Biochemist: The target is a plasmid stabilization system protein from Burkholderiaceae.

Its sequence is: MTYRVRYTRAARADLVRLYQVLLEQDLDAAARALDAIHRGVDVLRTFPFTCRKAEGENPFLRELIVSFGSSGYVVLFEIEEGHTVAILAVRSQREEDYY

The starting nanobody is: QVQLVESGGGMVQPGGSLRLSCAASGFFVVFWDMSWVRRAPGKGPEWVSYISILSYDTDYADSVKGRFTISRDNAKNTLYLQMNSLKPEDTALYYCARLPDPDDPDSRPIWGQGTQVTVSS

Structure prediction before any mutation:
Amino acid sequence: MTYRVRYTRAARADLVRLYQVLLEQDLDAAARALDAIHRGVDVLRTFPFTCRKAEGENPFLRELIVSFGSSGYVVLFEIEEGHTVAILAVRSQREEDYY
Amino acid sequence: QVQLVESGGGMVQPGGSLRLSCAASGFFVVFWDMSWVRRAPGKGPEWVSYISILSYDTDYADSVKGRFTISRDNAKNTLYLQMNSLKPEDTALYYCARLPDPDDPDSRPIWGQGTQVTVSS
């Protein structure tokens, strides 16, 4: 019972933006942030329904909270047919709520 | 400017080892599915190995499984292929490839120019 994870174009762009900011500040933090996101997303391969529902009526639209030091990331994803999880967006918990 | 530059090829005797490198610029390898592909003399392209976006999921062609290892170093933005127990059949031009984004219909693979590996007595 393993889900395949795919990343939308928007999600990839979010990841690049977040990583670039960290690289400019702290190479070690950038590496640890990637590891934290990877470990969080890896949970979705097995337990995607344990994550909280996003706003709205769609029960398959969920958010994964990734803790990272005093900050964190919110990963918006959708549980799709065929045992697939689509990563739709990634944001820092300290950013405005847009991509 | 997106670019992939392979290095580390050369001549080696059967049973030897080589490590290929693929230095990327203009994008981060960690956010793409990446692959090694080889072209032996007089033959078409043969997929060798794969590593997935963000995760460390890897896969290999049967002909190299157990002998080759794909990896990446995110800090150096570099993809590697460790090749052990090399055989004459491994002689080929080895390419690093960034695979297309399946969610972008305009996405196309990006290739390097390749690095030659020659395995002979």

Structural biologist: All structures and binding effects here are computed by a model, not measured.

Biochemist: Numbering sequentially along each chain, does swapping D to N at binder position 101 make binding less effective?

Structural biologist: No, it is predicted to be about equally effective. This CDR3 residue loses its salt bridge to target R12 but still rests against it. New contacts, including a backbone hydrogen bond from binder L54 to target H38, may compensate. The starting design remains the current lead.

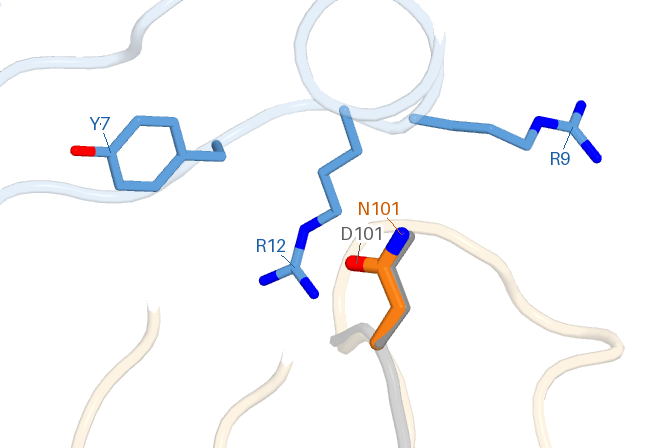
D to N at position 101 near target Y7, R9 and R12, with the old side chain gray, the new one orange and target residues blue. Only one of the repeated predictions is pictured each time, with dashes for its possible hydrogen bonds; only those that persist from model to model count as bonds in the text.

Biochemist: What consequence does I to M at position 53 have?

Structural biologist: Predicted binding becomes stronger, and this design becomes the current lead. Both side chains reach from CDR2 to target Y7, so the contacts don't explain the gain. Unbranched methionine may simply fit more comfortably.

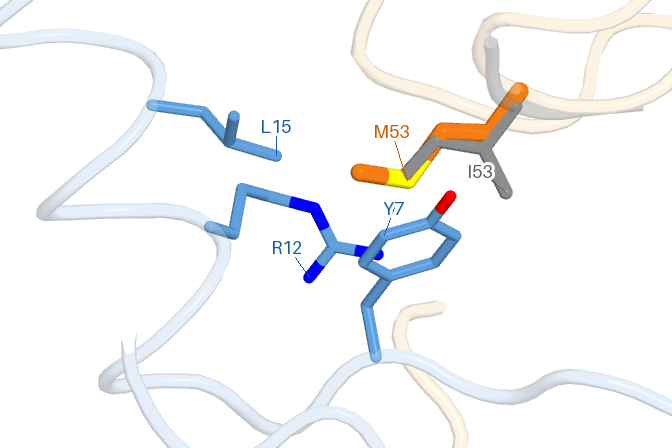
I to M at position 53, with target Y7, R12 and L15.

Biochemist: Tell me what D to E at position 104 does to affinity.

Structural biologist: It leaves predicted affinity about unchanged, so D104 stays. Either acid in this CDR3 position lies against target R9 and forms a salt bridge with it.

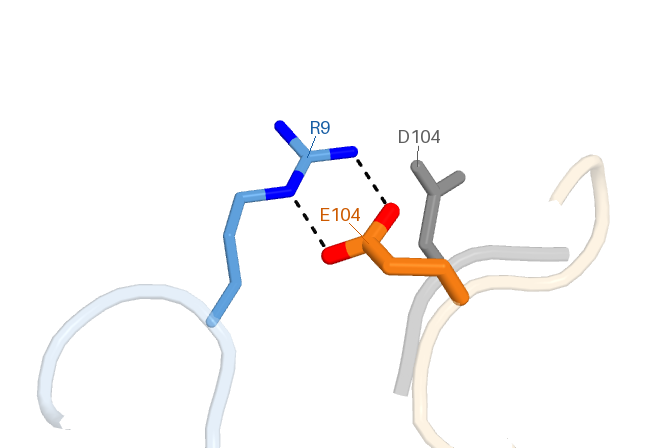
D to E at position 104, with target R9.

Biochemist: Does S to G at position 55 make the binder less effective?

Structural biologist: Yes, in the prediction. This CDR2 serine only grazes target H38 and R45, and glycine just brushes H38. Such faint contacts explain little, though glycine might loosen the loop.

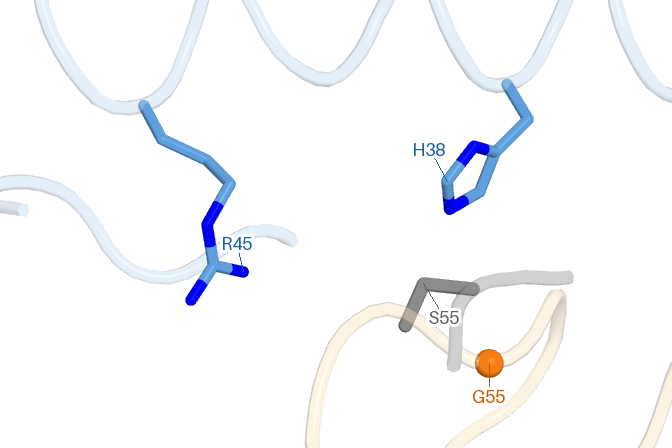
S to G at position 55, with target H38 and R45.

Biochemist: What follows from V to T at position 30?

Structural biologist: Modelled binding becomes much weaker. Both residues touch target L34 from CDR1, but threonine replaces a methyl with a hydroxyl, probably a poor neighbour for leucine.

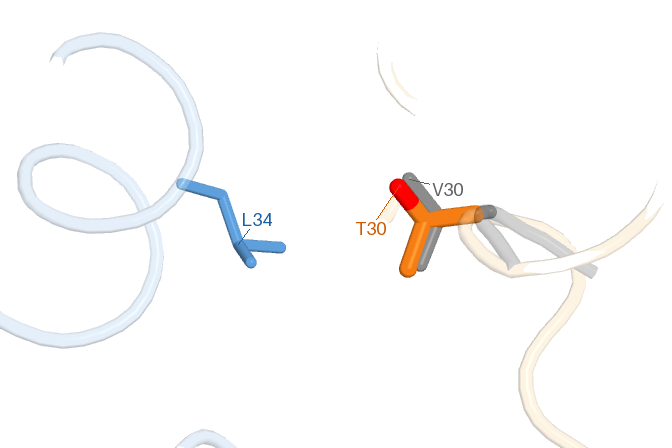
V to T at position 30, with target L34.

Biochemist: Tell me how D to M at position 101 affects affinity.

Structural biologist: It lowers predicted affinity. Methionine keeps the contact with target R12 but loses the salt bridge. Asparagine loses it too without evident cost, so the trouble may be a longer, nonpolar side chain.

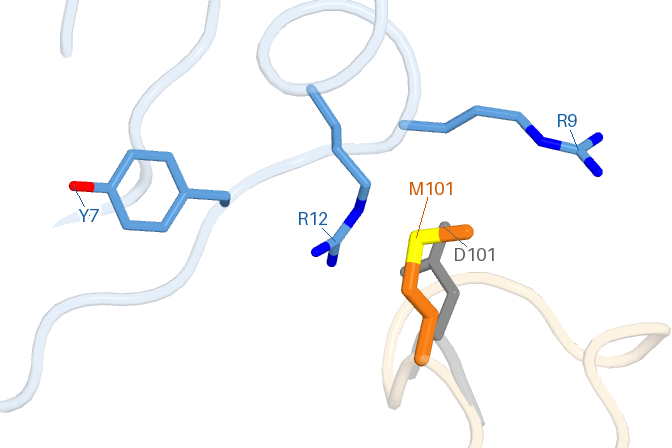
D to M at position 101, with target Y7, R9 and R12.

Biochemist: Does F to L at position 28 weaken binding?

Structural biologist: Yes, the predicted loss is large. The CDR1 phenylalanine spans V16, Y19, Q20 and L23 along a target helix. Leucine reaches only Y19, apparently too small to cover that patch.

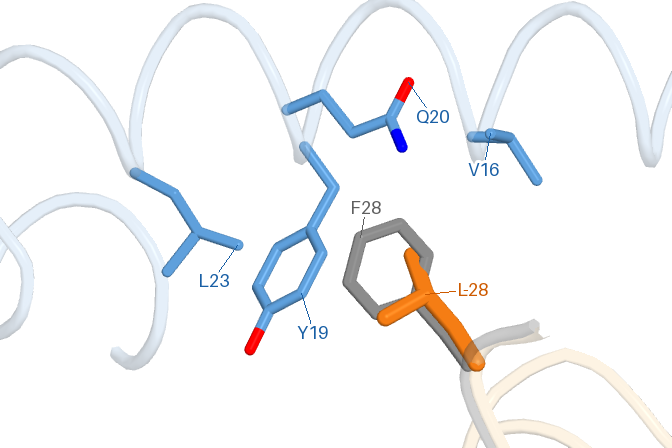
F to L at position 28, with target V16, Y19, Q20 and L23.

Biochemist: What is the consequence of W to Y at position 32?

Structural biologist: Computed binding becomes weaker. Either ring in this CDR1 position sits against target R12, though tryptophan's broader face may suit arginine better.

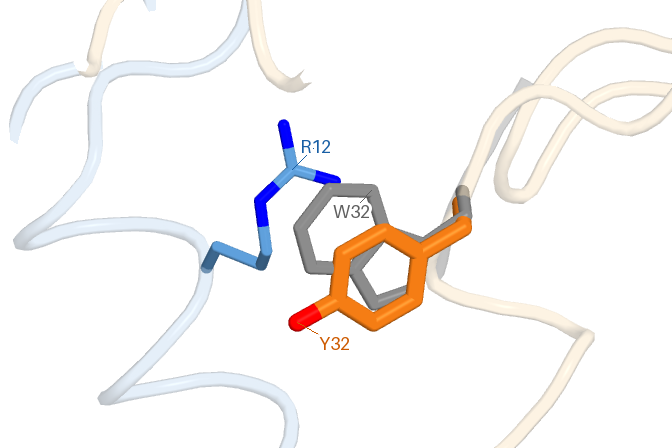
W to Y at position 32, with target R12.

Biochemist: Tell me what D to T at position 103 does to affinity.

Structural biologist: It is predicted to lower it. The CDR3 aspartate forms a salt bridge with target R6 and touches T8, while threonine merely leans on R6. The missing charge is a likely cause.

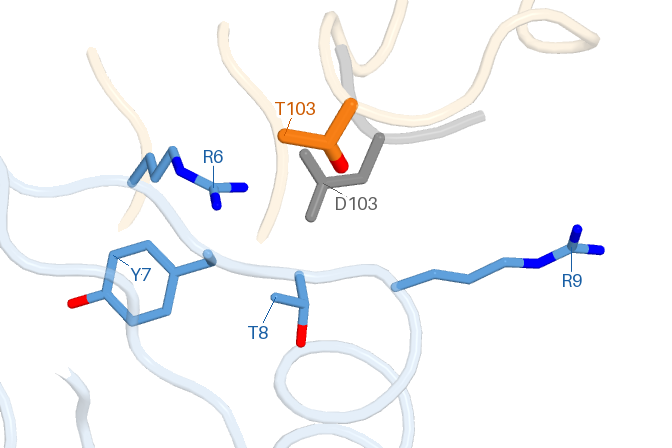
D to T at position 103, with target R6, Y7, T8 and R9.

Biochemist: Does L to Y at position 54 render the binder less effective?

Structural biologist: Yes, far less effective, as modelled. The CDR2 leucine touches target Y7, and tyrosine adds L15, L34 and H38. Added contacts don't explain a loss, but the rigid ring and its hydroxyl may fit poorly among those largely hydrophobic neighbours.

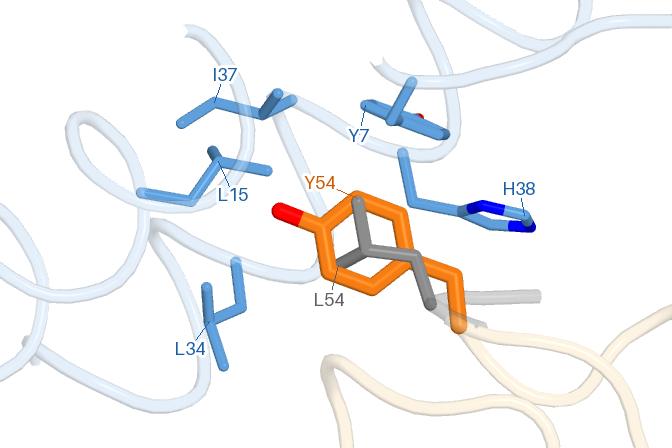
L to Y at position 54, with target Y7, L15, L34, I37 and H38.

Biochemist: What happens to binding with M to A at position 53?

Structural biologist: It is predicted to become much weaker. Alanine loses target Y7 and finds no stable partner. Binder F31 also loses its backbone hydrogen bond to target R12, while binder W32 and F28 let go of target R12 and V16, respectively. Bulk here seems to help seat CDR1.

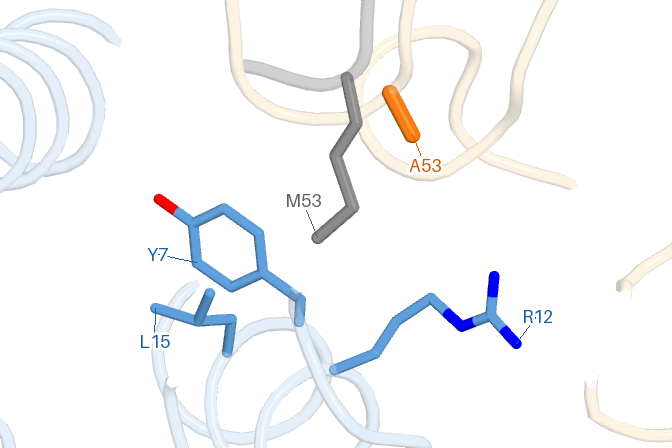
M to A at position 53, with target Y7, R12 and L15.

Biochemist: Tell me how L to M at position 54 affects affinity.

Structural biologist: It raises predicted affinity, so the current lead now carries M53 and M54. Methionine keeps target Y7, adds L15, L34 and I37, and makes a backbone hydrogen bond to H38. Binder D103 also gains a hydrogen bond to the backbone of target R9. A slender, flexible chain plausibly settles where branched leucine and rigid tyrosine cannot.

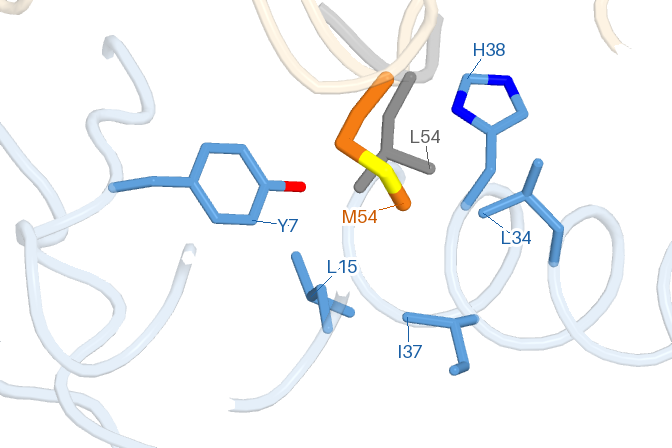
L to M at position 54, with target Y7, L15, L34, I37 and H38.

Biochemist: On this lead, does W to Y at position 32 weaken binding?

Structural biologist: Yes, predicted binding is weaker again. Contact with target R12 persists, so the size of the ring remains a plausible explanation.

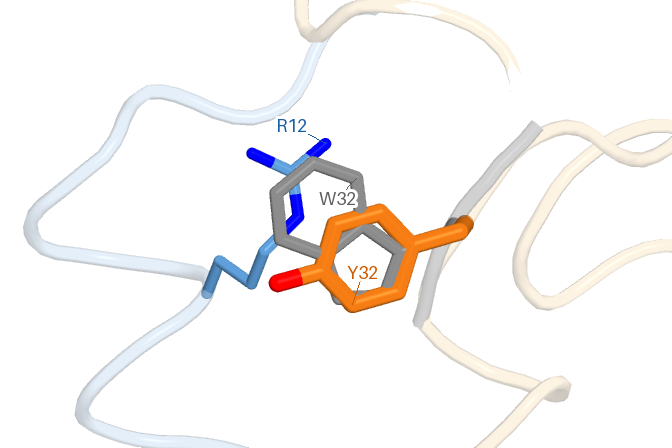
W to Y at position 32, beside target R12.

Biochemist: What consequence does D to E at position 103 have?

Structural biologist: Essentially none is predicted, so D103 stays. Glutamate loses the hydrogen bond to the backbone of target R9, but lies along R6, Y7 and T8 and keeps the R6 salt bridge. Alongside the threonine design, this suggests that charge matters more than length.

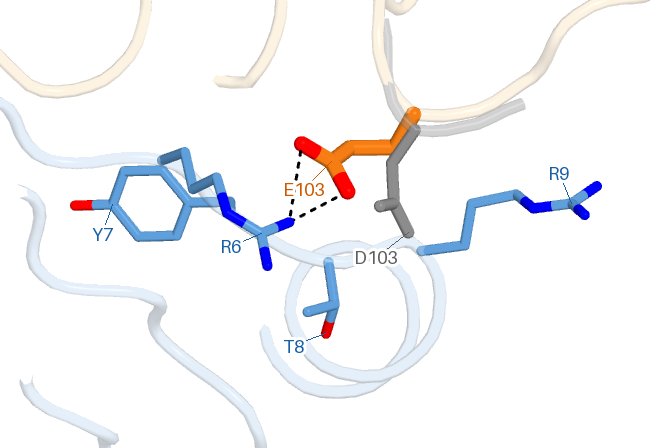
D to E at position 103, with target R6, Y7, T8 and R9.

Biochemist: Tell me what F to D at position 31 does to affinity.

Structural biologist: It sharply lowers predicted affinity. This CDR1 phenylalanine nestles among target L15, V16, Y19 and L34, with a backbone hydrogen bond to R12. The aspartate design cannot be placed reliably, so its contacts are unknown, but burying a charge there would probably be costly.

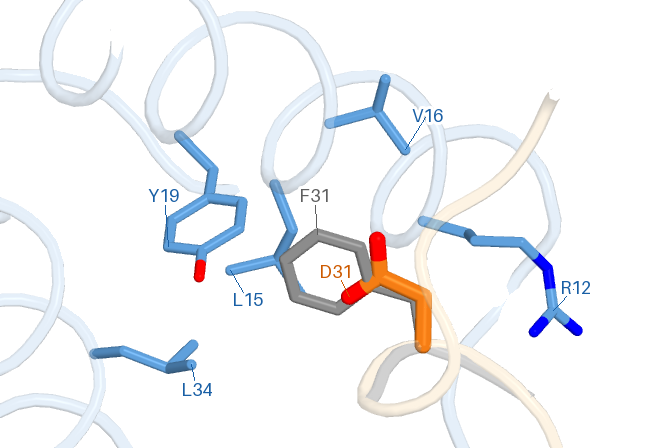
F to D at position 31, with the variant laid onto the earlier design's pose beside target R12, L15, V16, Y19 and L34.

Biochemist: Does F to L at position 28 make the current lead less effective?

Structural biologist: Yes, the prediction is again far worse. Leucine keeps only target Y19 from the helical patch, and binder M54 slips off target I37.

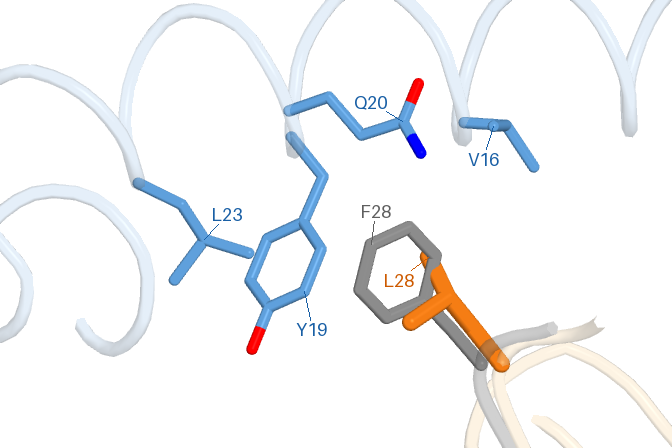
F to L at position 28, beside target V16, Y19, Q20 and L23.

Biochemist: What follows from Y to H at position 56?

Structural biologist: Predicted binding becomes stronger, and H56 joins the current lead. Where the CDR2 tyrosine touches only target H38, histidine meets V5, Y7, H38, V41 and D42, hydrogen bonding to Y7 and D42. The smaller ring appears to tuck between strand and helix, where its nitrogens find partners. That seems to outweigh binder M54 losing target L15 and binder D103 losing target T8.

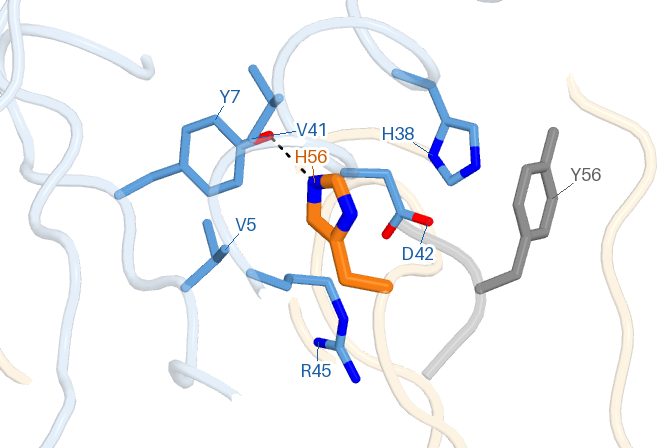
Y to H at position 56, with the old binder laid onto the new pose beside target V5, Y7, H38, V41, D42 and R45.

Biochemist: Tell me how F to W at position 31 affects affinity.

Structural biologist: It greatly lowers computed affinity. Tryptophan keeps phenylalanine's contacts and also presses against target R12, but binder F28 loses target V16, Y19 and Q20. The larger ring probably displaces its neighbour.

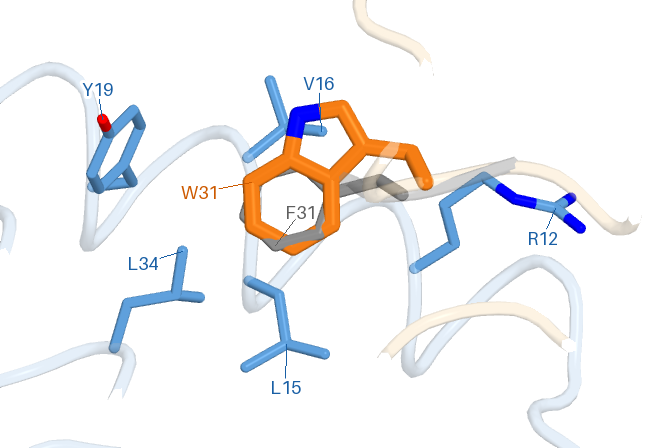
F to W at position 31, with target R12, L15, V16, Y19 and L34.

Biochemist: Which design is best overall?

Structural biologist: The one combining I to M at position 53, L to M at position 54 and Y to H at position 56. It is predicted to bind far better than the start, with a confidently modelled interface.

Its sequence is: QVQLVESGGGMVQPGGSLRLSCAASGFFVVFWDMSWVRRAPGKGPEWVSYISMMSHDTDYADSVKGRFTISRDNAKNTLYLQMNSLKPEDTALYYCARLPDPDDPDSRPIWGQGTQVTVSS

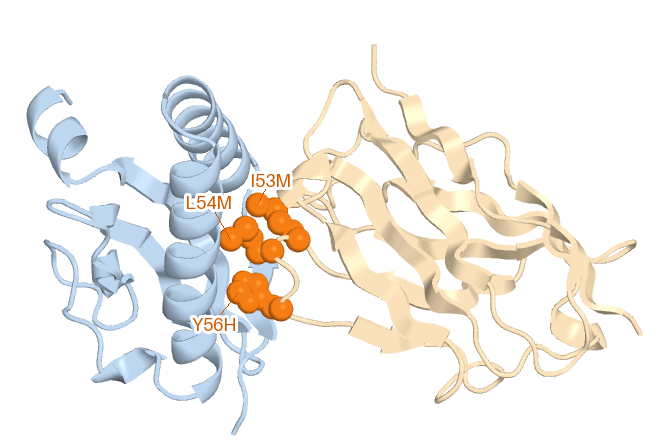
The final complex, with the target pale blue, the binder pale orange and side chains that differ from the start as orange spheres.

Biochemist: What does this target want from a binder?

Structural biologist: The predictions favor a closely fitted, hydrophobic CDR1: F28 and F31 on the target helix around V16 and Y19, V30 against target L34, and W32 against target R12. In CDR2 they favor flexible methionines at 53 and 54 beside target Y7, serine over glycine at 55, and a hydrogen-bonding histidine at 56.

Binder acids meet the target's arginines: 103 pairs with R6 and 104 with R9, and either D or E serves. Position 101 accepts D or N beside target R12. Binder D57 pairs with target R45, though no swap tests it.

The predictions disfavor smaller side chains at binder positions 28, 32 and 53, polarity at 30, charge or extra bulk at 31, tyrosine at 54, methionine at 101 and losing the acid at 103.